Minibinder variants against a Streptomyces bifunctional DNA primase/polymerase-like protein

The starting design is a 65-residue minibinder with three helices and two strands. Its target is a bifunctional DNA primase/polymerase-like protein from Streptomyces, and the sequence used may be just one domain of it. The binder pairs its first strand with a target strand and lays its third helix across the neighbouring side chains.

Target sequence: MTAVAGDHPHPAPHRHHAPPPVARLTFAPHTDTARRIDGVWWPHSADLLAELPELLTALPFDWPRITHATVNGKAWPALPAHILVEGHVVRLRRTTGRPGPDTVCLVSMGHGRWDLLIIPPGIPEPAGVRMMAQMARTGELTPA

Starting design: HKHEELIKNNIVALDIDEDGKLTLEGNTPKARKFARFFKKKYDGKPLSEEEIVERFEKDFQEFFA

Backbone model:
């Protein structure tokens, strides 16, 4: 009799009772003119379904509720059309053009739109911290 | 608190195709139970996407209350 080995990679079971990490989010400095990019988001993982609720709960208290989020479909190929976040539905859209692969567009229908650059979660921490500080200081991210 | 527990423990995703067929997924056993309940209740019904989404939100709040 031959036993088939079913040893598959285990999921990473490392968030038992620890609270989830707070979203790493920074906004560009306030100006009187509209910005193309409003801030930067540095997720902790590539799992958008795990990370997007953390982003939405980290937004400023005085923002209207976000009703839509749009990402690039090349960067996020497995995204459902709707998710429930904080007891409310957020519509998720994937595009082939805009926003680019490094951007998420958040919309509160009837109230506003905010575009955030996405720092890849796997970059070294010093680089991520530097990019966050640059956004907060200048409102721009420029590769060296 | 209850709000943070809902976010942490139960995320439900919903897709609706052009024929009104529903695909749902949940990240926890309870979220998947809700997903099966919702699919069984509304799959293929002659409801608009907006109506289904409204029911999705309401039923979630009741199921997890």
């Amino acid at each position: 009799m031959t036993a088939v080995a079913g040893d598959h990679p285990h999921p990473a079971p490392h968030r038992h009772h620890a609270p989830p990490p707070v979203a790493r989010l920074t906004f560009a400095p306030h100006t009187d003119t509209a910005r193309r990019i409003d801030g930067v988001w540095w997720p902790h993982s590539a799992d958008l379904l795990a990370e997007l609720p953390e982003l939405l709960t980290a937004l400023p208290f005085d923002w209207p509720r976000i009703t839509h989020a749009t990402v690039n479909g090349k960067a996020w190929p497995a995204l459902p059309a709707h998710i429930l976040v904080e007891g409310h539905v957020v519509r998720l859209r994937r595009t082939t053009g805009r926003p680019g692969p490094d951007t998420v567009c958040l919309v509160s229908m009837g109230h506003g739109r905010w575009d955030l650059l996405i720092i890849p979660p796997g970059i070294p921490e010093p680089a991520g911290v530097r990019m966050m500080a640059q956004m907060a200081r200048t409102g721009e991210l420029t590769p060296a | 608190h209850k709000h943070e527990e809902l976010i942490k423990n139960n995320i439900v995703a919903l897709d609706i195709d052009e024929d009104g067929k529903l695909t749902l997924e949940g990240n926890t056993p309870k979220a998947r139970k809700f997903a099966r309940f919702f699919k069984k209740k509304y799959d293929g019904k002659p409801l608009s996407e907006e109506e289904i989404v409204e029911r999705f939100e309401k039923d979630f709040q009741e199921f997890f209350a």

Binder V12 and L14 make backbone hydrogen bonds along the target strand from A81 to L84. On binder helix 3, V53, F56, E57 and F60 cover a largely nonpolar patch around target H82, L84 and V89, with E49, E50 and Q61 making polar contacts at its margins. Binder I7 and I11 rest against target E86 and P53, respectively.

All structures here, and the direction of every change in binding, are computed predictions that have not been checked by experiment. Each variant is made from the current lead and compared with it, beginning with the starting design.

1. Binder F56→W is expected to reduce affinity. The phenylalanine on helix 3 lies against target L84 and V89, whereas with tryptophan the binder cannot be placed reliably on the target. The larger ring may not fit this patch, though there are no dependable new contacts to show it. F56 stays.

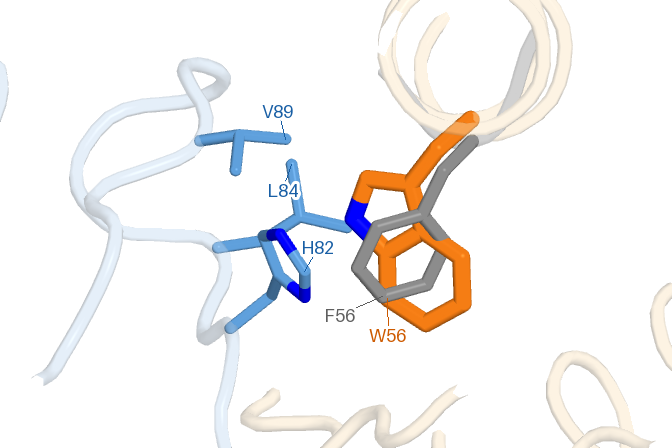
F56→W near target H82, L84 and V89, with the variant laid onto the earlier pose, the old side chain in gray, the new one in orange and target residues in blue. These views use one predicted model apiece and draw its polar contacts as dashes; the description keeps to bonds found in a majority of the models.

2. Binder F60→L makes the design less likely to bind, by the model. One helical turn beyond F56, the original ring covers target L84 and G87, and with leucine the binding arrangement becomes uncertain. Leucine is nonpolar too, so the size or flat face of phenylalanine probably matters here. The starting design remains the current lead.

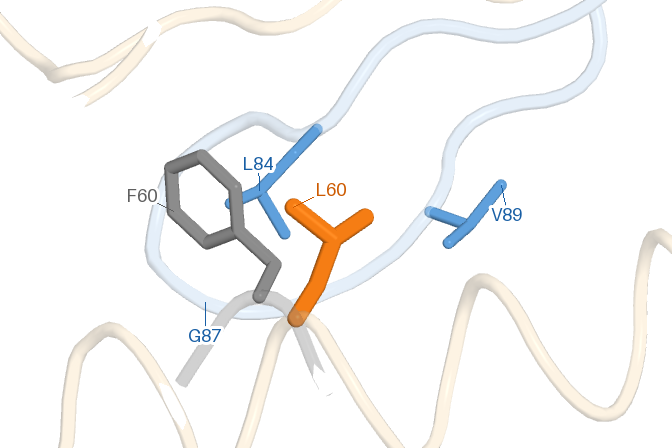
F60→L with target L84, G87 and V89.

3. Binder I7→L is expected to enhance affinity greatly. This helix 1 residue leans against target E86 both before and after, so the contacts do not explain the size of the effect. One possibility is that leucine, which branches farther from the backbone, sits more comfortably in a helix. This variant becomes the current lead.

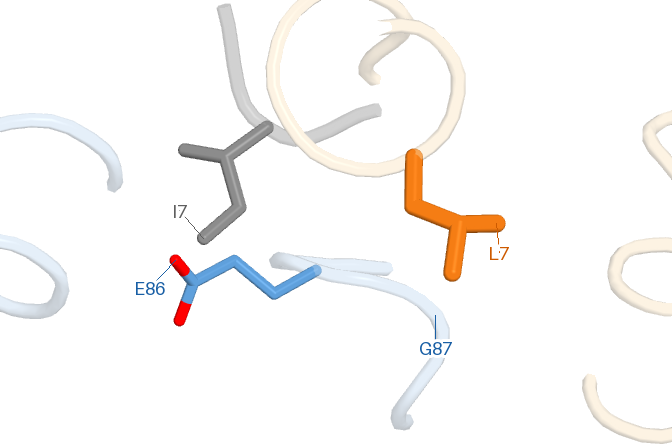
I7→L beside target E86 and G87, with the old binder laid onto the new pose.

4. Binder H1→S is superior by the score. Neither histidine nor serine at the binder's N terminus keeps a lasting contact with the target, and the interface offers no reason for the gain. S1 is carried forward along with L7.

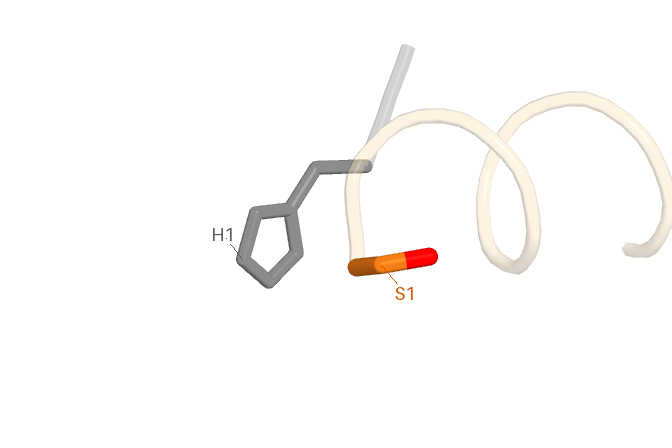
H1→S, with no target residue close enough to be drawn.

5. Binder E25→Q and F56→E together are expected to hurt badly. Position 25, on strand 2, has no persistent target contact with either residue. Position 56 gives up target L84 and V89 for a salt bridge to target R93, and the binder sits in a different pose. Putting a charge where a ring covered nonpolar side chains is the likelier cause, but the variant does not separate the two substitutions. Neither is kept.

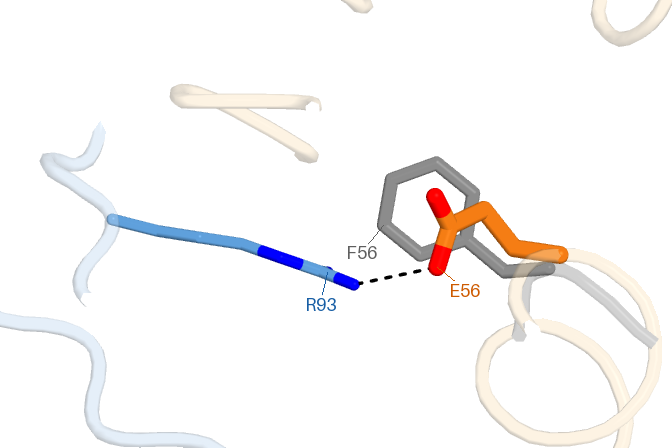
F56→E and target R93, with the old binder laid onto the new pose.

6. Binder F60→Q is expected to reduce affinity sharply. Glutamine still reaches target L84 and G87 and adds a hydrogen bond to the G87 backbone. However, the binder shifts, and its E57 loses its packing with target L84 and H88 and its hydrogen bond to the V89 backbone. Taken with the leucine result, this suggests that the aromatic ring helps seat helix 3. F60 is retained.

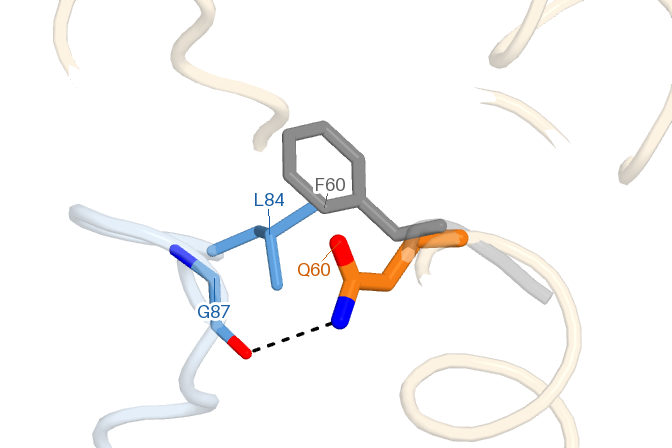
F60→Q with target L84 and G87.

7. The variant with binder F34→Y and E57→G is inferior by the score. Position 34, on helix 2, only grazes target L84 with either ring. E57 lies against target L84, H88 and V89 and hydrogen-bonds to H88 and the V89 backbone, while glycine merely brushes this surface. Binder E49 also loses its hydrogen bond to target H82, although binder V12 gains side-chain contact with L84 and binder L14 a backbone bond with A81. Losing the glutamate's contacts and loosening the helix with glycine could explain the result, but a cost from Y34 cannot be excluded. Both substitutions are dropped.

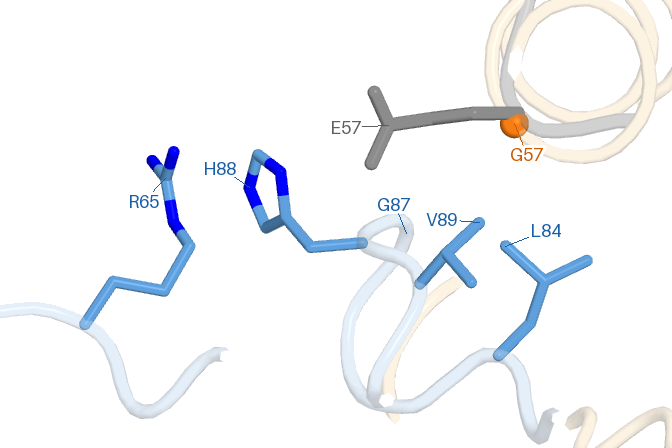
E57→G with target R65, L84, G87, H88 and V89.

8. Binder E25→W and G26→A together are expected to enhance affinity. Before, these strand 2 positions offer only a glancing contact between G26 and target V4. Now W25 lies against M1, T2 and A3 of the target's N-terminal tail as well as L49 and P80, and A26 pairs its backbone with target T2. Binder A13 also gains contact with target I83. The ring may help hold the tail against the rest of the target, and alanine may steady the strand, but the credit cannot be divided. Both substitutions enter the current lead.

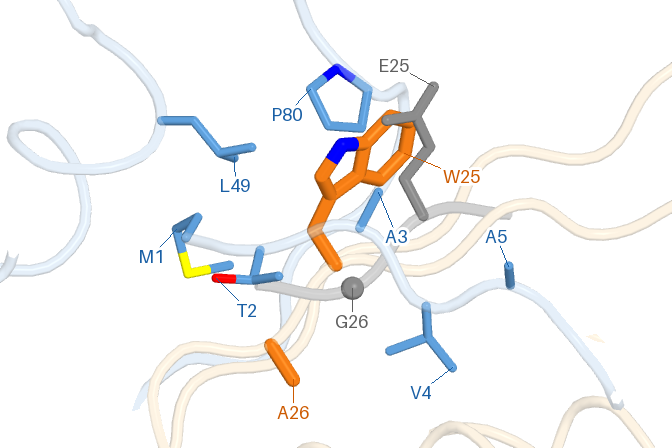
E25→W and G26→A with target M1 to A5, L49 and P80.

9. Binder L24→W is expected to hurt. In the current lead, L24 on strand 2 shares a backbone hydrogen bond with target V4. Tryptophan loses that bond and meets target G6 instead, while the binder shifts and its Q61 comes against target G87. The bulky ring plausibly disturbs the pairing between strand and tail, which the new contacts do not make up for. L24 stays.

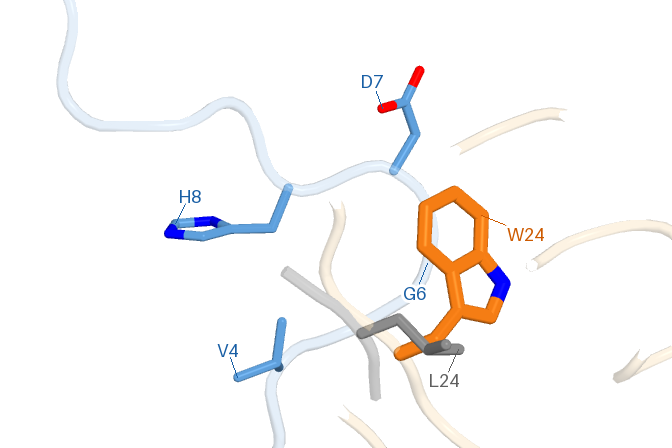
L24→W with target V4, G6, D7 and H8.

10. Binder A26→W is about level with the current lead by the score. The backbone bond to target T2 gives way to contact between the ring and target P9. Binder T23 and Q61 gain packing with target A5 and G87, respectively, while binder K8 parts from target T57. The gains and losses may roughly cancel, and A26 is kept.

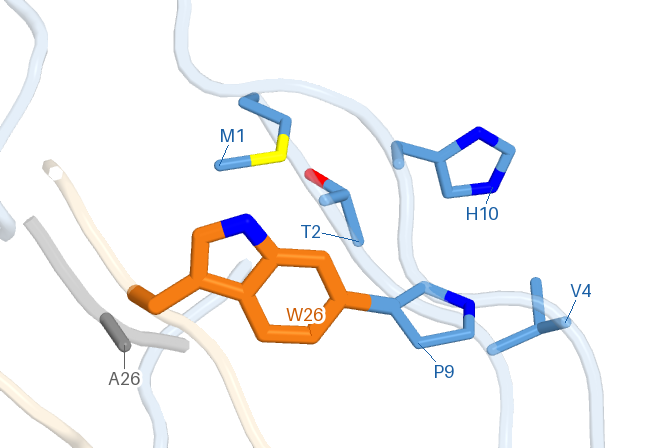
A26→W with target M1, T2, V4, P9 and H10.

11. With binder I11→E, the design is less likely to bind, by the model. The isoleucine, in the loop before strand 1, nestles among target M1, P53 and I83. Glutamate keeps only P53 and brings its negative charge close to target E54, and binder K8 loses touch with target T57. Charge repulsion and reduced nonpolar contact probably both contribute. I11 is retained.

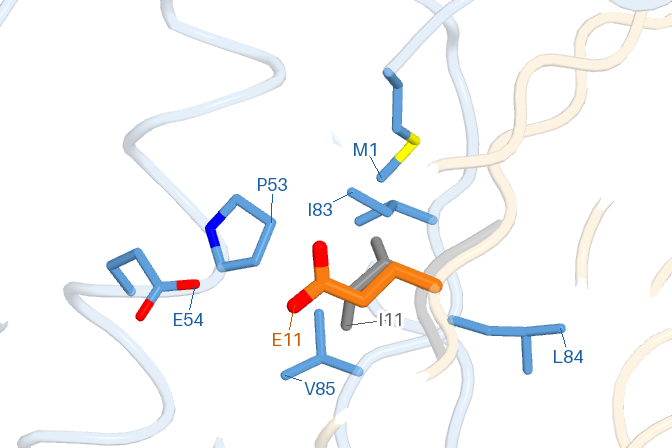
I11→E with target M1, P53, E54, I83, L84 and V85.

12. Binder E18→D is expected to leave affinity about the same. The substitution shortens a loop side chain while preserving its charge, and neither form engages the target consistently. The current lead keeps E18.

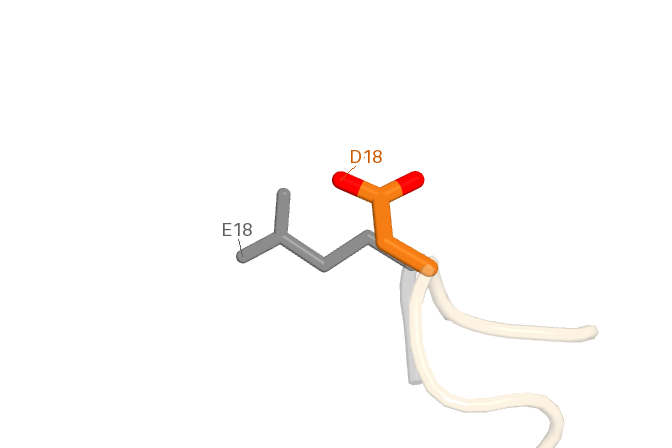
E18→D, with no target residue near enough to be shown.

13. Binder W25→Q is expected neither to help nor to hurt appreciably. Tryptophan spans target M1, T2, A3, L49 and P80, whereas glutamine reaches only M1. The contacts do not explain why so much can be lost at so little cost. The gain in variant 8 may therefore owe more to removing the glutamate or replacing the glycine than to the large ring. W25 remains in the current lead.

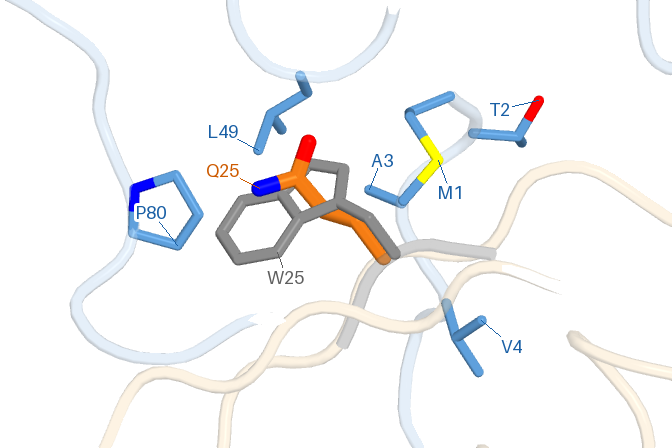
W25→Q with target M1 to V4, L49 and P80.

14. Binder L14→F leaves the design about as likely to bind, by the model. This strand 1 position keeps its backbone pairing with target H82, and the ring adds contact with H82 and V89. Binder E49 gains a salt bridge to target R91, but binder V53 loses H82, E57 loses L84, and Q61 loses its hydrogen bond to the G87 backbone. The ring seems to gain its contacts at the expense of helix 3, and L14 is kept.

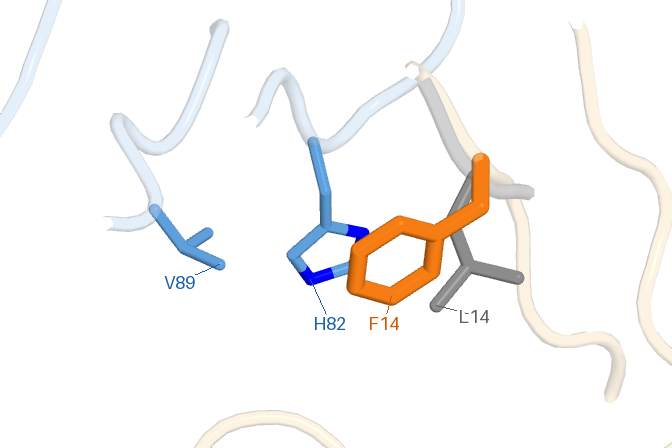
L14→F with target H82 and V89.

15. Binder W25→F is comparable to the current lead by the score. The smaller ring still meets target A3, L49 and P80 but no longer reaches M1 or T2, and binder Q61 settles against target G87. As with glutamine, the result suggests that this position does not need tryptophan's full surface. The substitution is not carried forward.

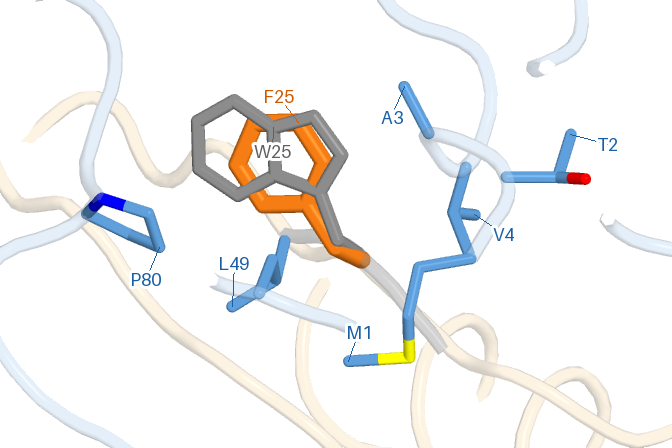
W25→F with target M1 to V4, L49 and P80.

16. Binder F64→L is expected to have little effect on affinity. Near the end of helix 3, neither side chain stays in contact with the target. That probably explains why an exchange that is costly at position 60 is tolerated here. F64 stays.

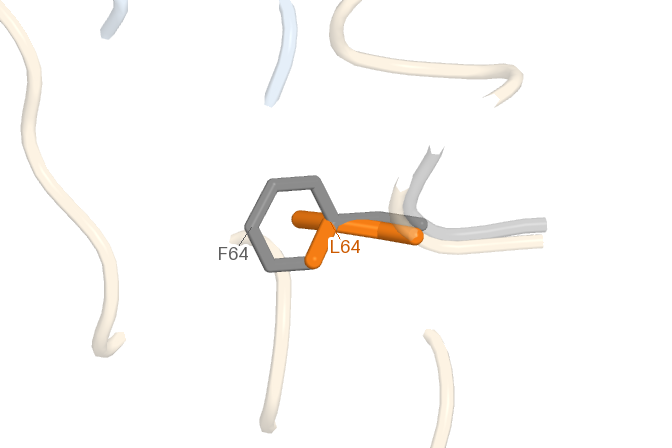
F64→L, with no target residue close enough to appear.

The best design overall is variant 8, which carries I7→L, H1→S, E25→W and G26→A. It is far superior to the starting design by the score, and its interface is predicted with confidence.

Final design: SKHEELLKNNIVALDIDEDGKLTLWANTPKARKFARFFKKKYDGKPLSEEEIVERFEKDFQEFFA

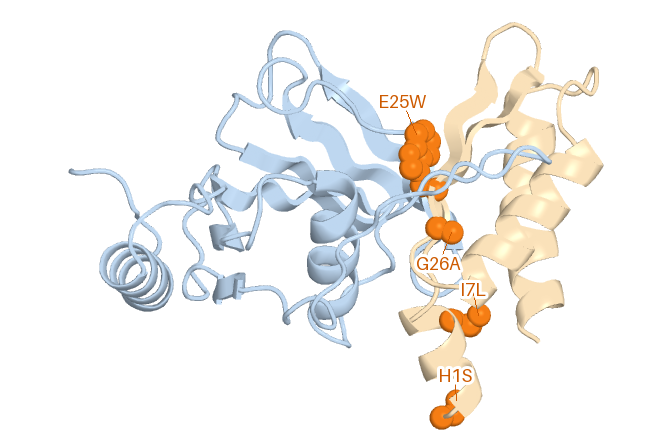
The whole final complex, with the target in pale blue, the binder in pale orange and the side chains that differ from the start as orange spheres.

The predictions favor a binder that pairs backbone with this target in two places: binder V12 and L14 with target L84 and H82, and binder L24 and A26 with V4 and T2 in the target's tail. They prefer leucine to tryptophan at binder position 24. With alanine at 26, the uncharged residues tryptophan, phenylalanine and glutamine serve about equally at 25. Larger rings at 14 or 26 rearrange contacts without a predicted benefit.

On binder helix 3, the predictions favor phenylalanine at both 56 and 60, over target L84, V89 and G87. Tryptophan at 56 and leucine or glutamine at 60 are best avoided. Glutamate at 56 and glycine in place of the hydrogen-bonding E57 also look unfavorable, though each is seen only alongside another substitution.

Toward the binder's N terminus, the predictions favor nonpolar isoleucine at 11, with no negative charge beside target E54. They prefer leucine to isoleucine at 7 by a wide margin, and serine to histidine at 1, for reasons the contacts do not reveal. Binder positions 18 and 64, which do not engage the target, tolerate the conservative substitutions tried.